Designing a minibinder against a MarR family regulator

The binder covers a mostly helical, arginine-rich surface of its target, a DNA-binding transcriptional regulator of the MarR family. The binder itself has 66 residues, forming two helices joined by a loop.

Target: MDFARAKQVNDAVRTLAMRHRAAAAQLLAPLGLHPGQEVLLLELHASGPRTQAQLAAASGCEPPTITGSVRRLEAAGLVVRRPSPTDGRATIVELSDRARSLLPALEDAWCELAARTLAAVSTDPDGLTATLAEAAEGLRPPG

Starting design: SPLSPADQARVDQLRQELGEAFARHDQLLRELAVAGENAEEIDRQLDEVENRITAIKEEIIAIEDK

All structures here are computed, so every effect on binding is a prediction rather than a measurement. Each round mutates the current lead, initially the starting design, and is compared with it.

1. L32->I alters a helix 1 leucine that rests on target G68, R71 and R72 and makes a backbone hydrogen bond to R71. Is the predicted effect on affinity positive, negative or null? Negative, most likely. No reliable pose emerges. Isoleucine branches right beside the backbone, which may fit poorly here.

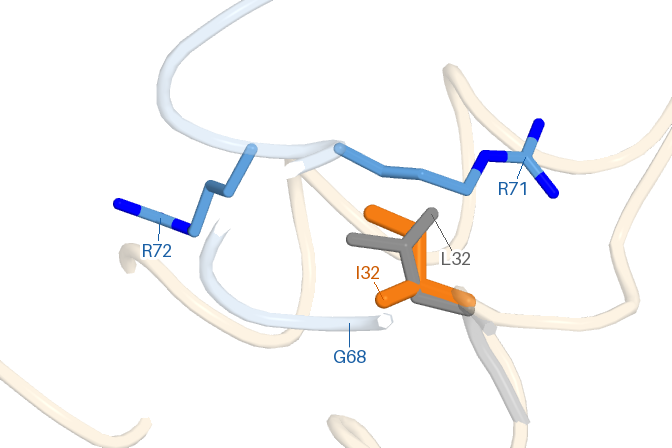
L32->I laid onto the earlier pose by target G68, R71 and R72, with the old side chain gray, the new one orange and target residues blue. Only one of the repeated predictions is pictured each time, with dashes for its possible hydrogen bonds; a bond that most other predictions lack is treated as absent in the text.

2. R15->W replaces a helix 1 arginine lying near the like-charged target R14. Does it weaken the modelled interaction? No, the interaction tightens, and this becomes the current lead. In a shifted pose, W15 lies against target M18, R19 and A22, while binder F22 and D26 reach target R21. Trading repulsion for a broad, packable ring probably helps.

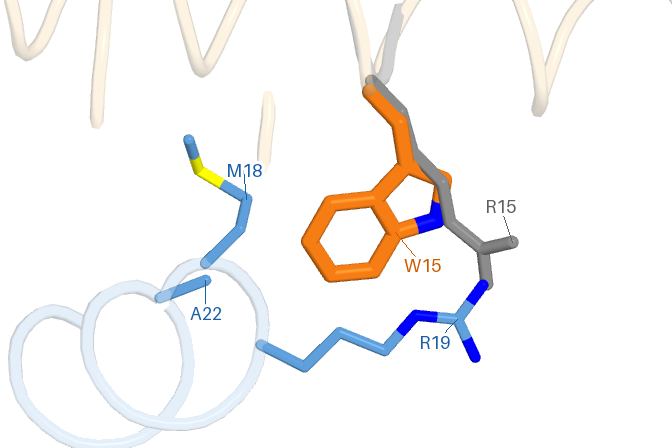
R15->W by target M18, R19 and A22, with the old binder laid onto the new pose.

3. E50->Q changes a helix 2 glutamate that touches and hydrogen-bonds to target H34 and forms a salt bridge with target R72. Does predicted binding improve or worsen? It worsens. Q50 hydrogen-bonds to both but lacks the charge. That may matter in this particular design, although contacts around binder W15 also rearrange.

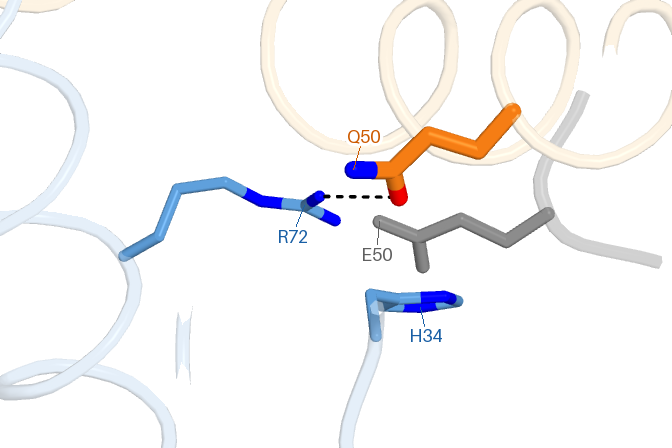
E50->Q by target H34 and R72.

4. A39->I enlarges a helix 2 alanine that only grazes target R71. What is the verdict on modelled binding: tighter, looser or the same? Looser. Isoleucine still just brushes R71, and the pose moves, taking binder W15 off target R19 and A22. The extra bulk seems to buy nothing.

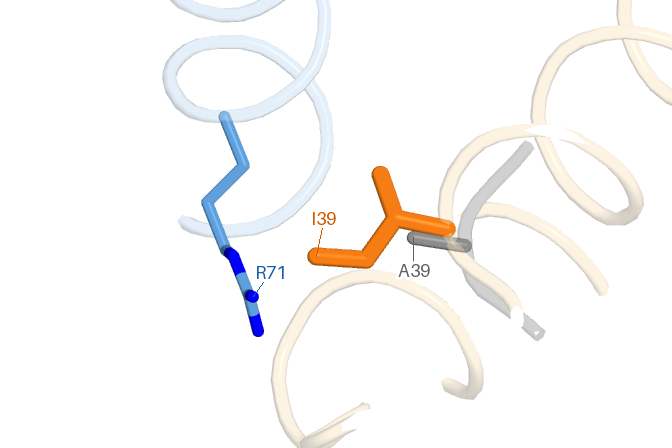
A39->I by target R71, with the old binder laid onto the new pose.

5. L46->Y swaps a helix 2 leucine that leans on target R72. Is the binder predicted to attach better than before? No, far less well. The model finds no convincing pose, perhaps because the space beside R72 suits leucine's size and cannot take a ring.

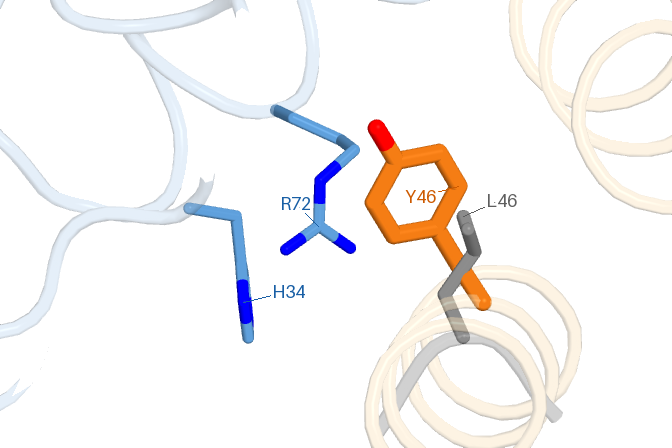
L46->Y by target H34 and R72.

6. D43->N neutralizes a helix 2 aspartate that holds target R72 through a salt bridge and a backbone hydrogen bond. Does the variant gain or lose predicted affinity? It gains a great deal and becomes the current lead. N43 keeps the backbone bond and exchanges the salt bridge for another hydrogen bond. The contacts hardly explain so large a gain, but with binder D47 and E50 already by R72, a neutral partner may ease crowding of negative charge.

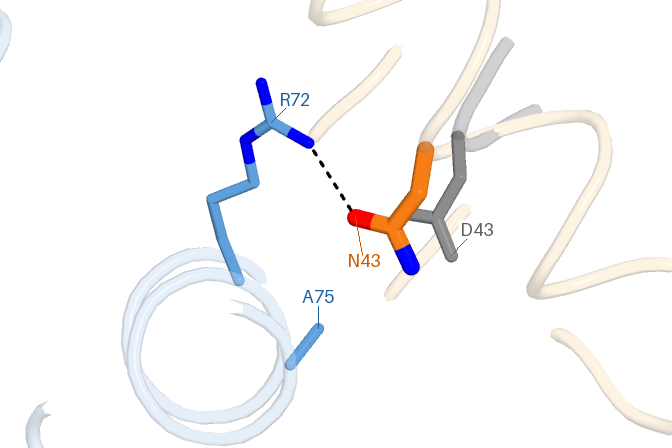
D43->N by target R72 and A75.

7. F22->E puts an acid in place of a helix 1 ring that covers target M18, R21, A22 and A25. How would you rate its computed effect on affinity? Negative, most likely. E22 finds no lasting partner, the pose shifts, and binder D26 loses its salt bridge to target R21. The patch appears to favor phenylalanine's flat, nonpolar face.

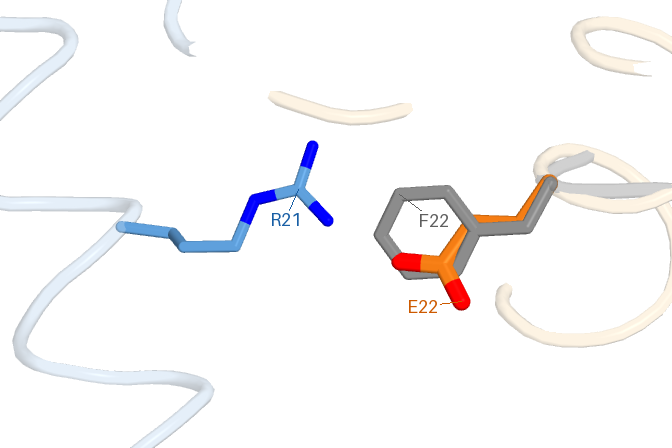
F22->E by target R21, with the old binder laid onto the new pose.

8. A33->K lengthens a helix 1 alanine nestled against target P64 and T67. Is the interaction predicted to weaken? Yes, greatly. No dependable pose remains. Lysine probably overfills a close contact, and it brings positive charge near target R71.

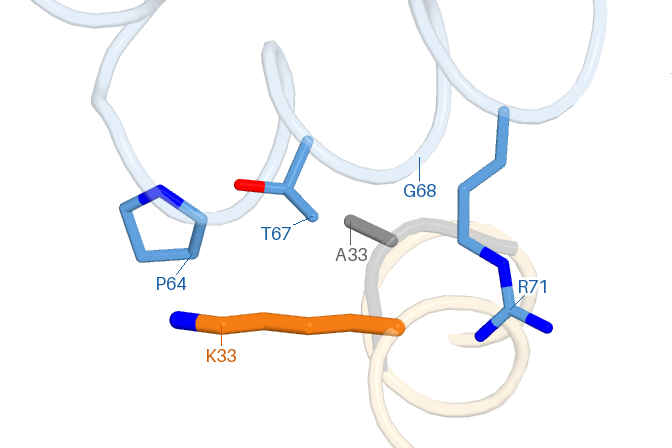
A33->K by target P64, T67, G68 and R71.

9. I61->E replaces a helix 2 isoleucine in contact with target Q26. Can you tell whether modelled binding improves or worsens? It worsens sharply. The binder cannot be placed with confidence, which suggests that this position needs nonpolar packing.

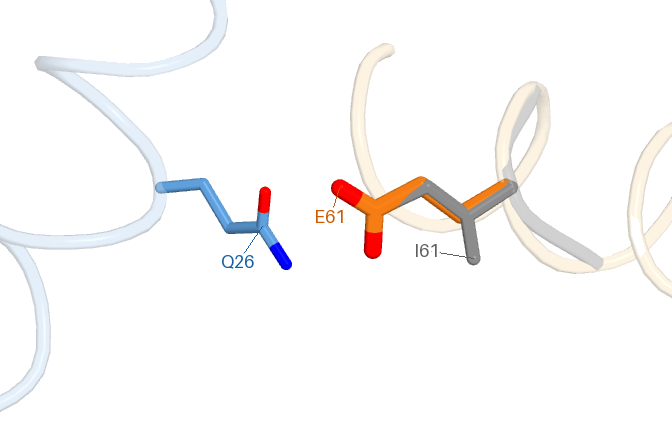
I61->E laid onto the earlier pose by target Q26.

10. F22->L puts a smaller hydrophobic residue where the helix 1 ring meets target M18, R21, A22 and A25. Is the prediction tighter, looser or the same? Much looser. L22 holds no stable contact, and as the pose shifts, binder D26 parts from target R21. Being nonpolar is apparently not enough without the ring's shape.

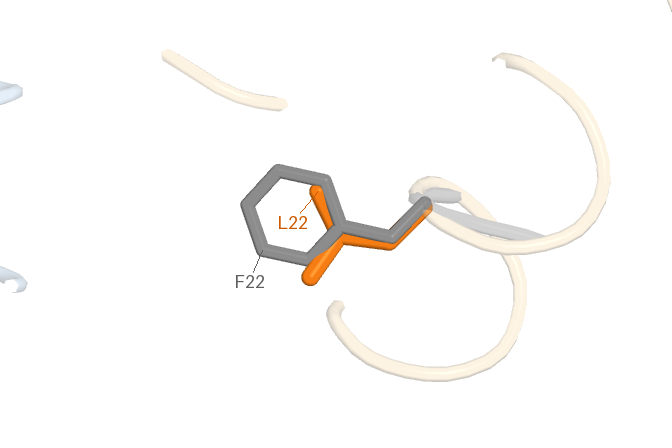
F22->L, with the old binder laid onto the new pose.

11. L29->E charges a helix 1 leucine that lies against target R72. Would you expect the binder to attach better? No, it is predicted to attach far less well. No trustworthy pose appears. Even next to an arginine, burying an acid may cost more than the charge attraction repays.

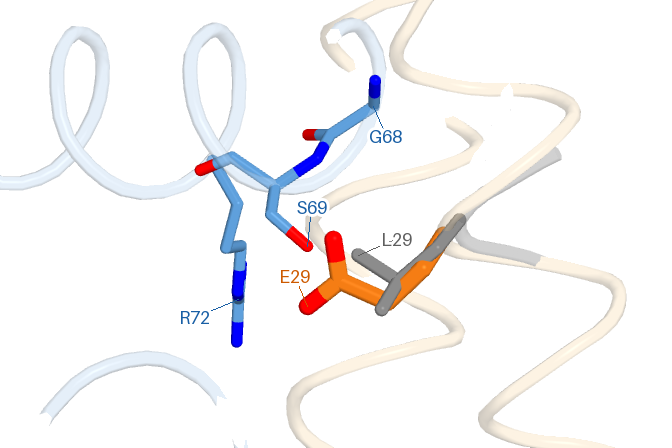
L29->E laid onto the earlier pose by target G68, S69 and R72.

12. L46->A trims the helix 2 leucine resting on target R72. Is computed affinity gained or lost? Much is lost. Alanine still touches R72, but the pose moves and binder F22 leaves target M18. Taken with tyrosine, this suggests that a medium-sized nonpolar side chain seats the binder best.

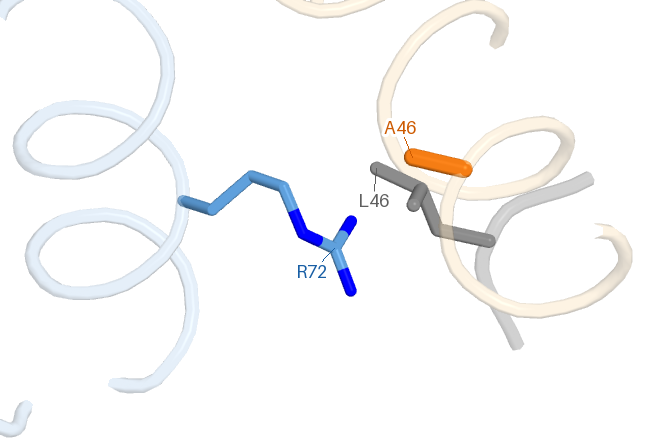
L46->A by target R72.

13. N43->G removes the helix 2 asparagine that hydrogen-bonds to target R72 through both backbone and side-chain contacts. Would you rate the predicted effect positive, negative or null? Strongly negative, most likely. Glycine scarcely reaches R72, and the pose shifts. The lost bonds probably matter, and glycine may also loosen the helix.

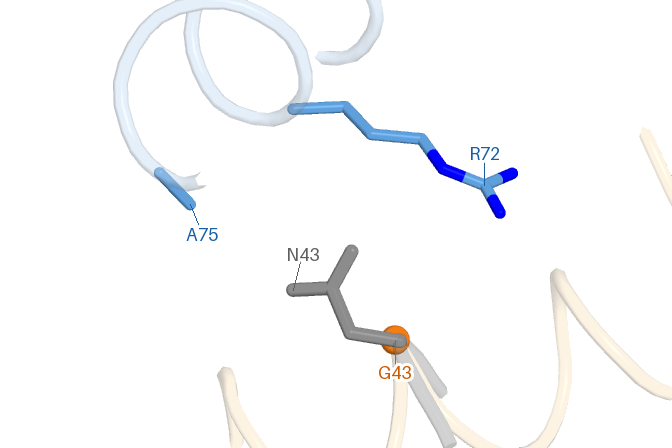
N43->G by target R72 and A75.

14. F22->Y adds a hydroxyl to the helix 1 ring on target M18, R21, A22 and A25. Does that weaken the modelled interaction? Yes, by a lot. Y22 keeps no consistent contact, the pose changes, and binder D26 again loses target R21. The site seems to need phenylalanine's shape without a polar tip.

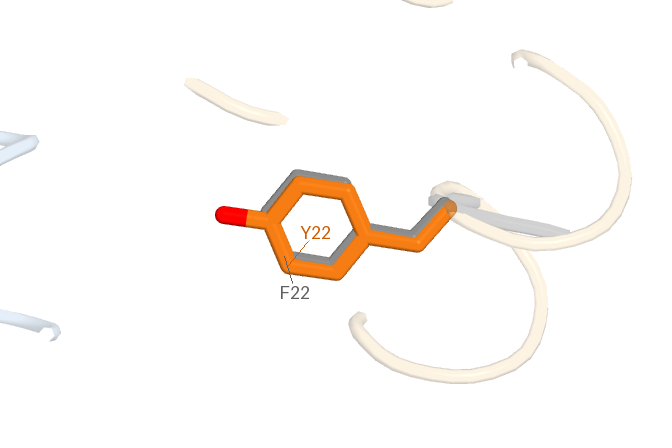
F22->Y, with the old binder laid onto the new pose.

15. A35->K changes a loop alanine that makes a backbone hydrogen bond to target R71. Does it improve or worsen predicted binding? It worsens it. The bond disappears and K35 only skims R71, plausibly because the two positive charges repel.

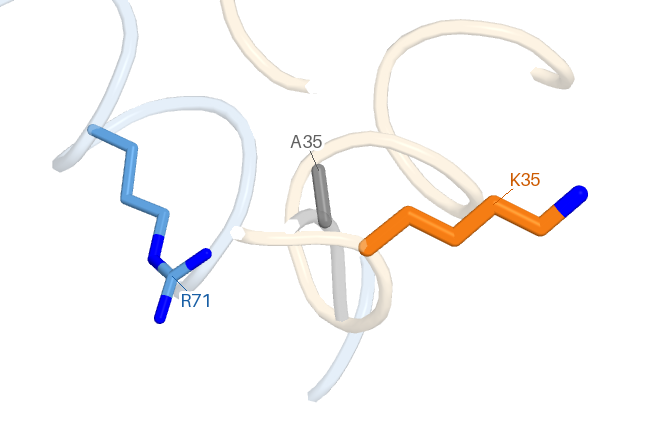
A35->K by target R71.

16. K57->E reverses the charge of a helix 2 lysine lying on target A22 and Q26. What is your verdict on computed binding? Tighter, and this becomes the current lead. E57 sits against target M18, R21 and A22 and forms a salt bridge with R21, the likely source of the gain. The pose also shifts, bringing binder I60 and I61 onto M18.

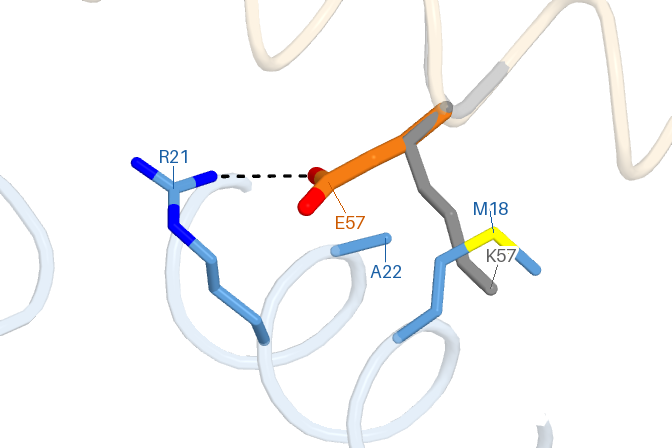
K57->E by target M18, R21 and A22, with the old binder laid onto the new pose.

17. E50->Q returns, now alongside binder N43 and E57. The helix 2 glutamate still touches and hydrogen-bonds to target H34 and pairs with target R72. Is the binder predicted to attach better? No, about as before. Q50 keeps only its packing on H34. The contacts do not explain why this loss is tolerated; the value of the charge seems to depend on the rest of the design.

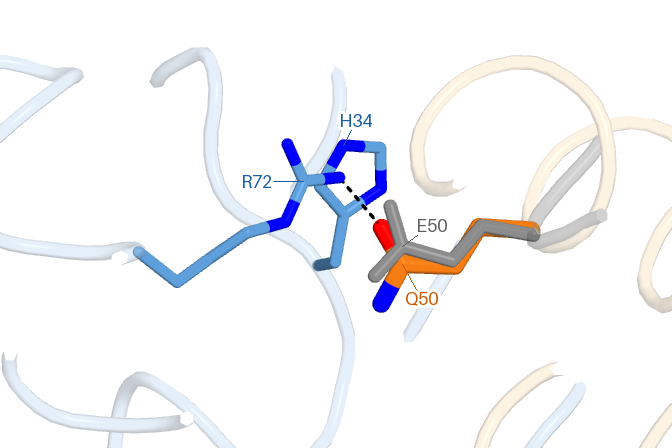
E50->Q by target H34 and R72.

18. L32->N makes a polar residue of the helix 1 leucine that covers target G68, R71 and R72 and has a backbone bond to R71. Does predicted affinity rise or fall? Neither; it is roughly conserved, and the current lead stays. N32 retains that bond and adds one to the backbone of target G68, while binder N43 loses one to R72. The new bond may offset lost packing, and asparagine, unlike isoleucine, branches where leucine does.

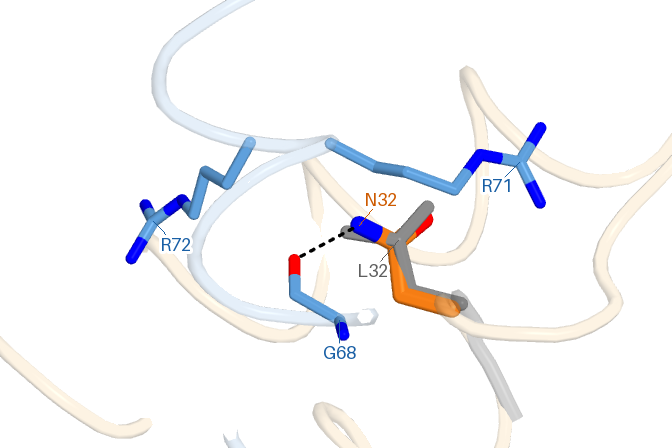
L32->N by target G68, R71 and R72.

The best design overall carries R15->W/D43->N/K57->E and is predicted to bind far better than the start, with a confidently modelled interface.

Final design: SPLSPADQARVDQLWQELGEAFARHDQLLRELAVAGENAEEINRQLDEVENRITAIEEEIIAIEDK

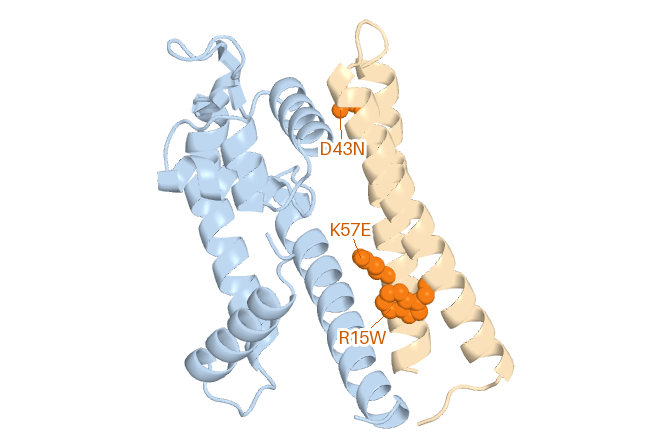
The final complex, with the target pale blue, the binder pale orange and side chains that differ from the start as orange spheres.

What does this target want from a binder? Around target R14, M18, R19 and R21, the predictions favor nonpolar packing flanked by acids. Binder W15, I60 and I61 cover M18, and F22, which tolerates none of the replacements tried, rests on R21. Binder E57 pairs with R21, while E64 and D65 pair with R19.

Around target P64 to R72, they favor a close fit: leucines at binder 29 and 46, alanines at 33 and 35, and leucine or asparagine at 32. Target R72 is best met by a neutral hydrogen-bonding asparagine at binder 43, with the acids D47 and E50 nearby, although the final design tolerates glutamine at 50.

The predictions disfavor positive charges at binder 15, 33, 35 and 57, acids at the packing positions 22, 29 and 61, isoleucine at 32 or 39, glycine at 43, and a much larger or smaller side chain at 46.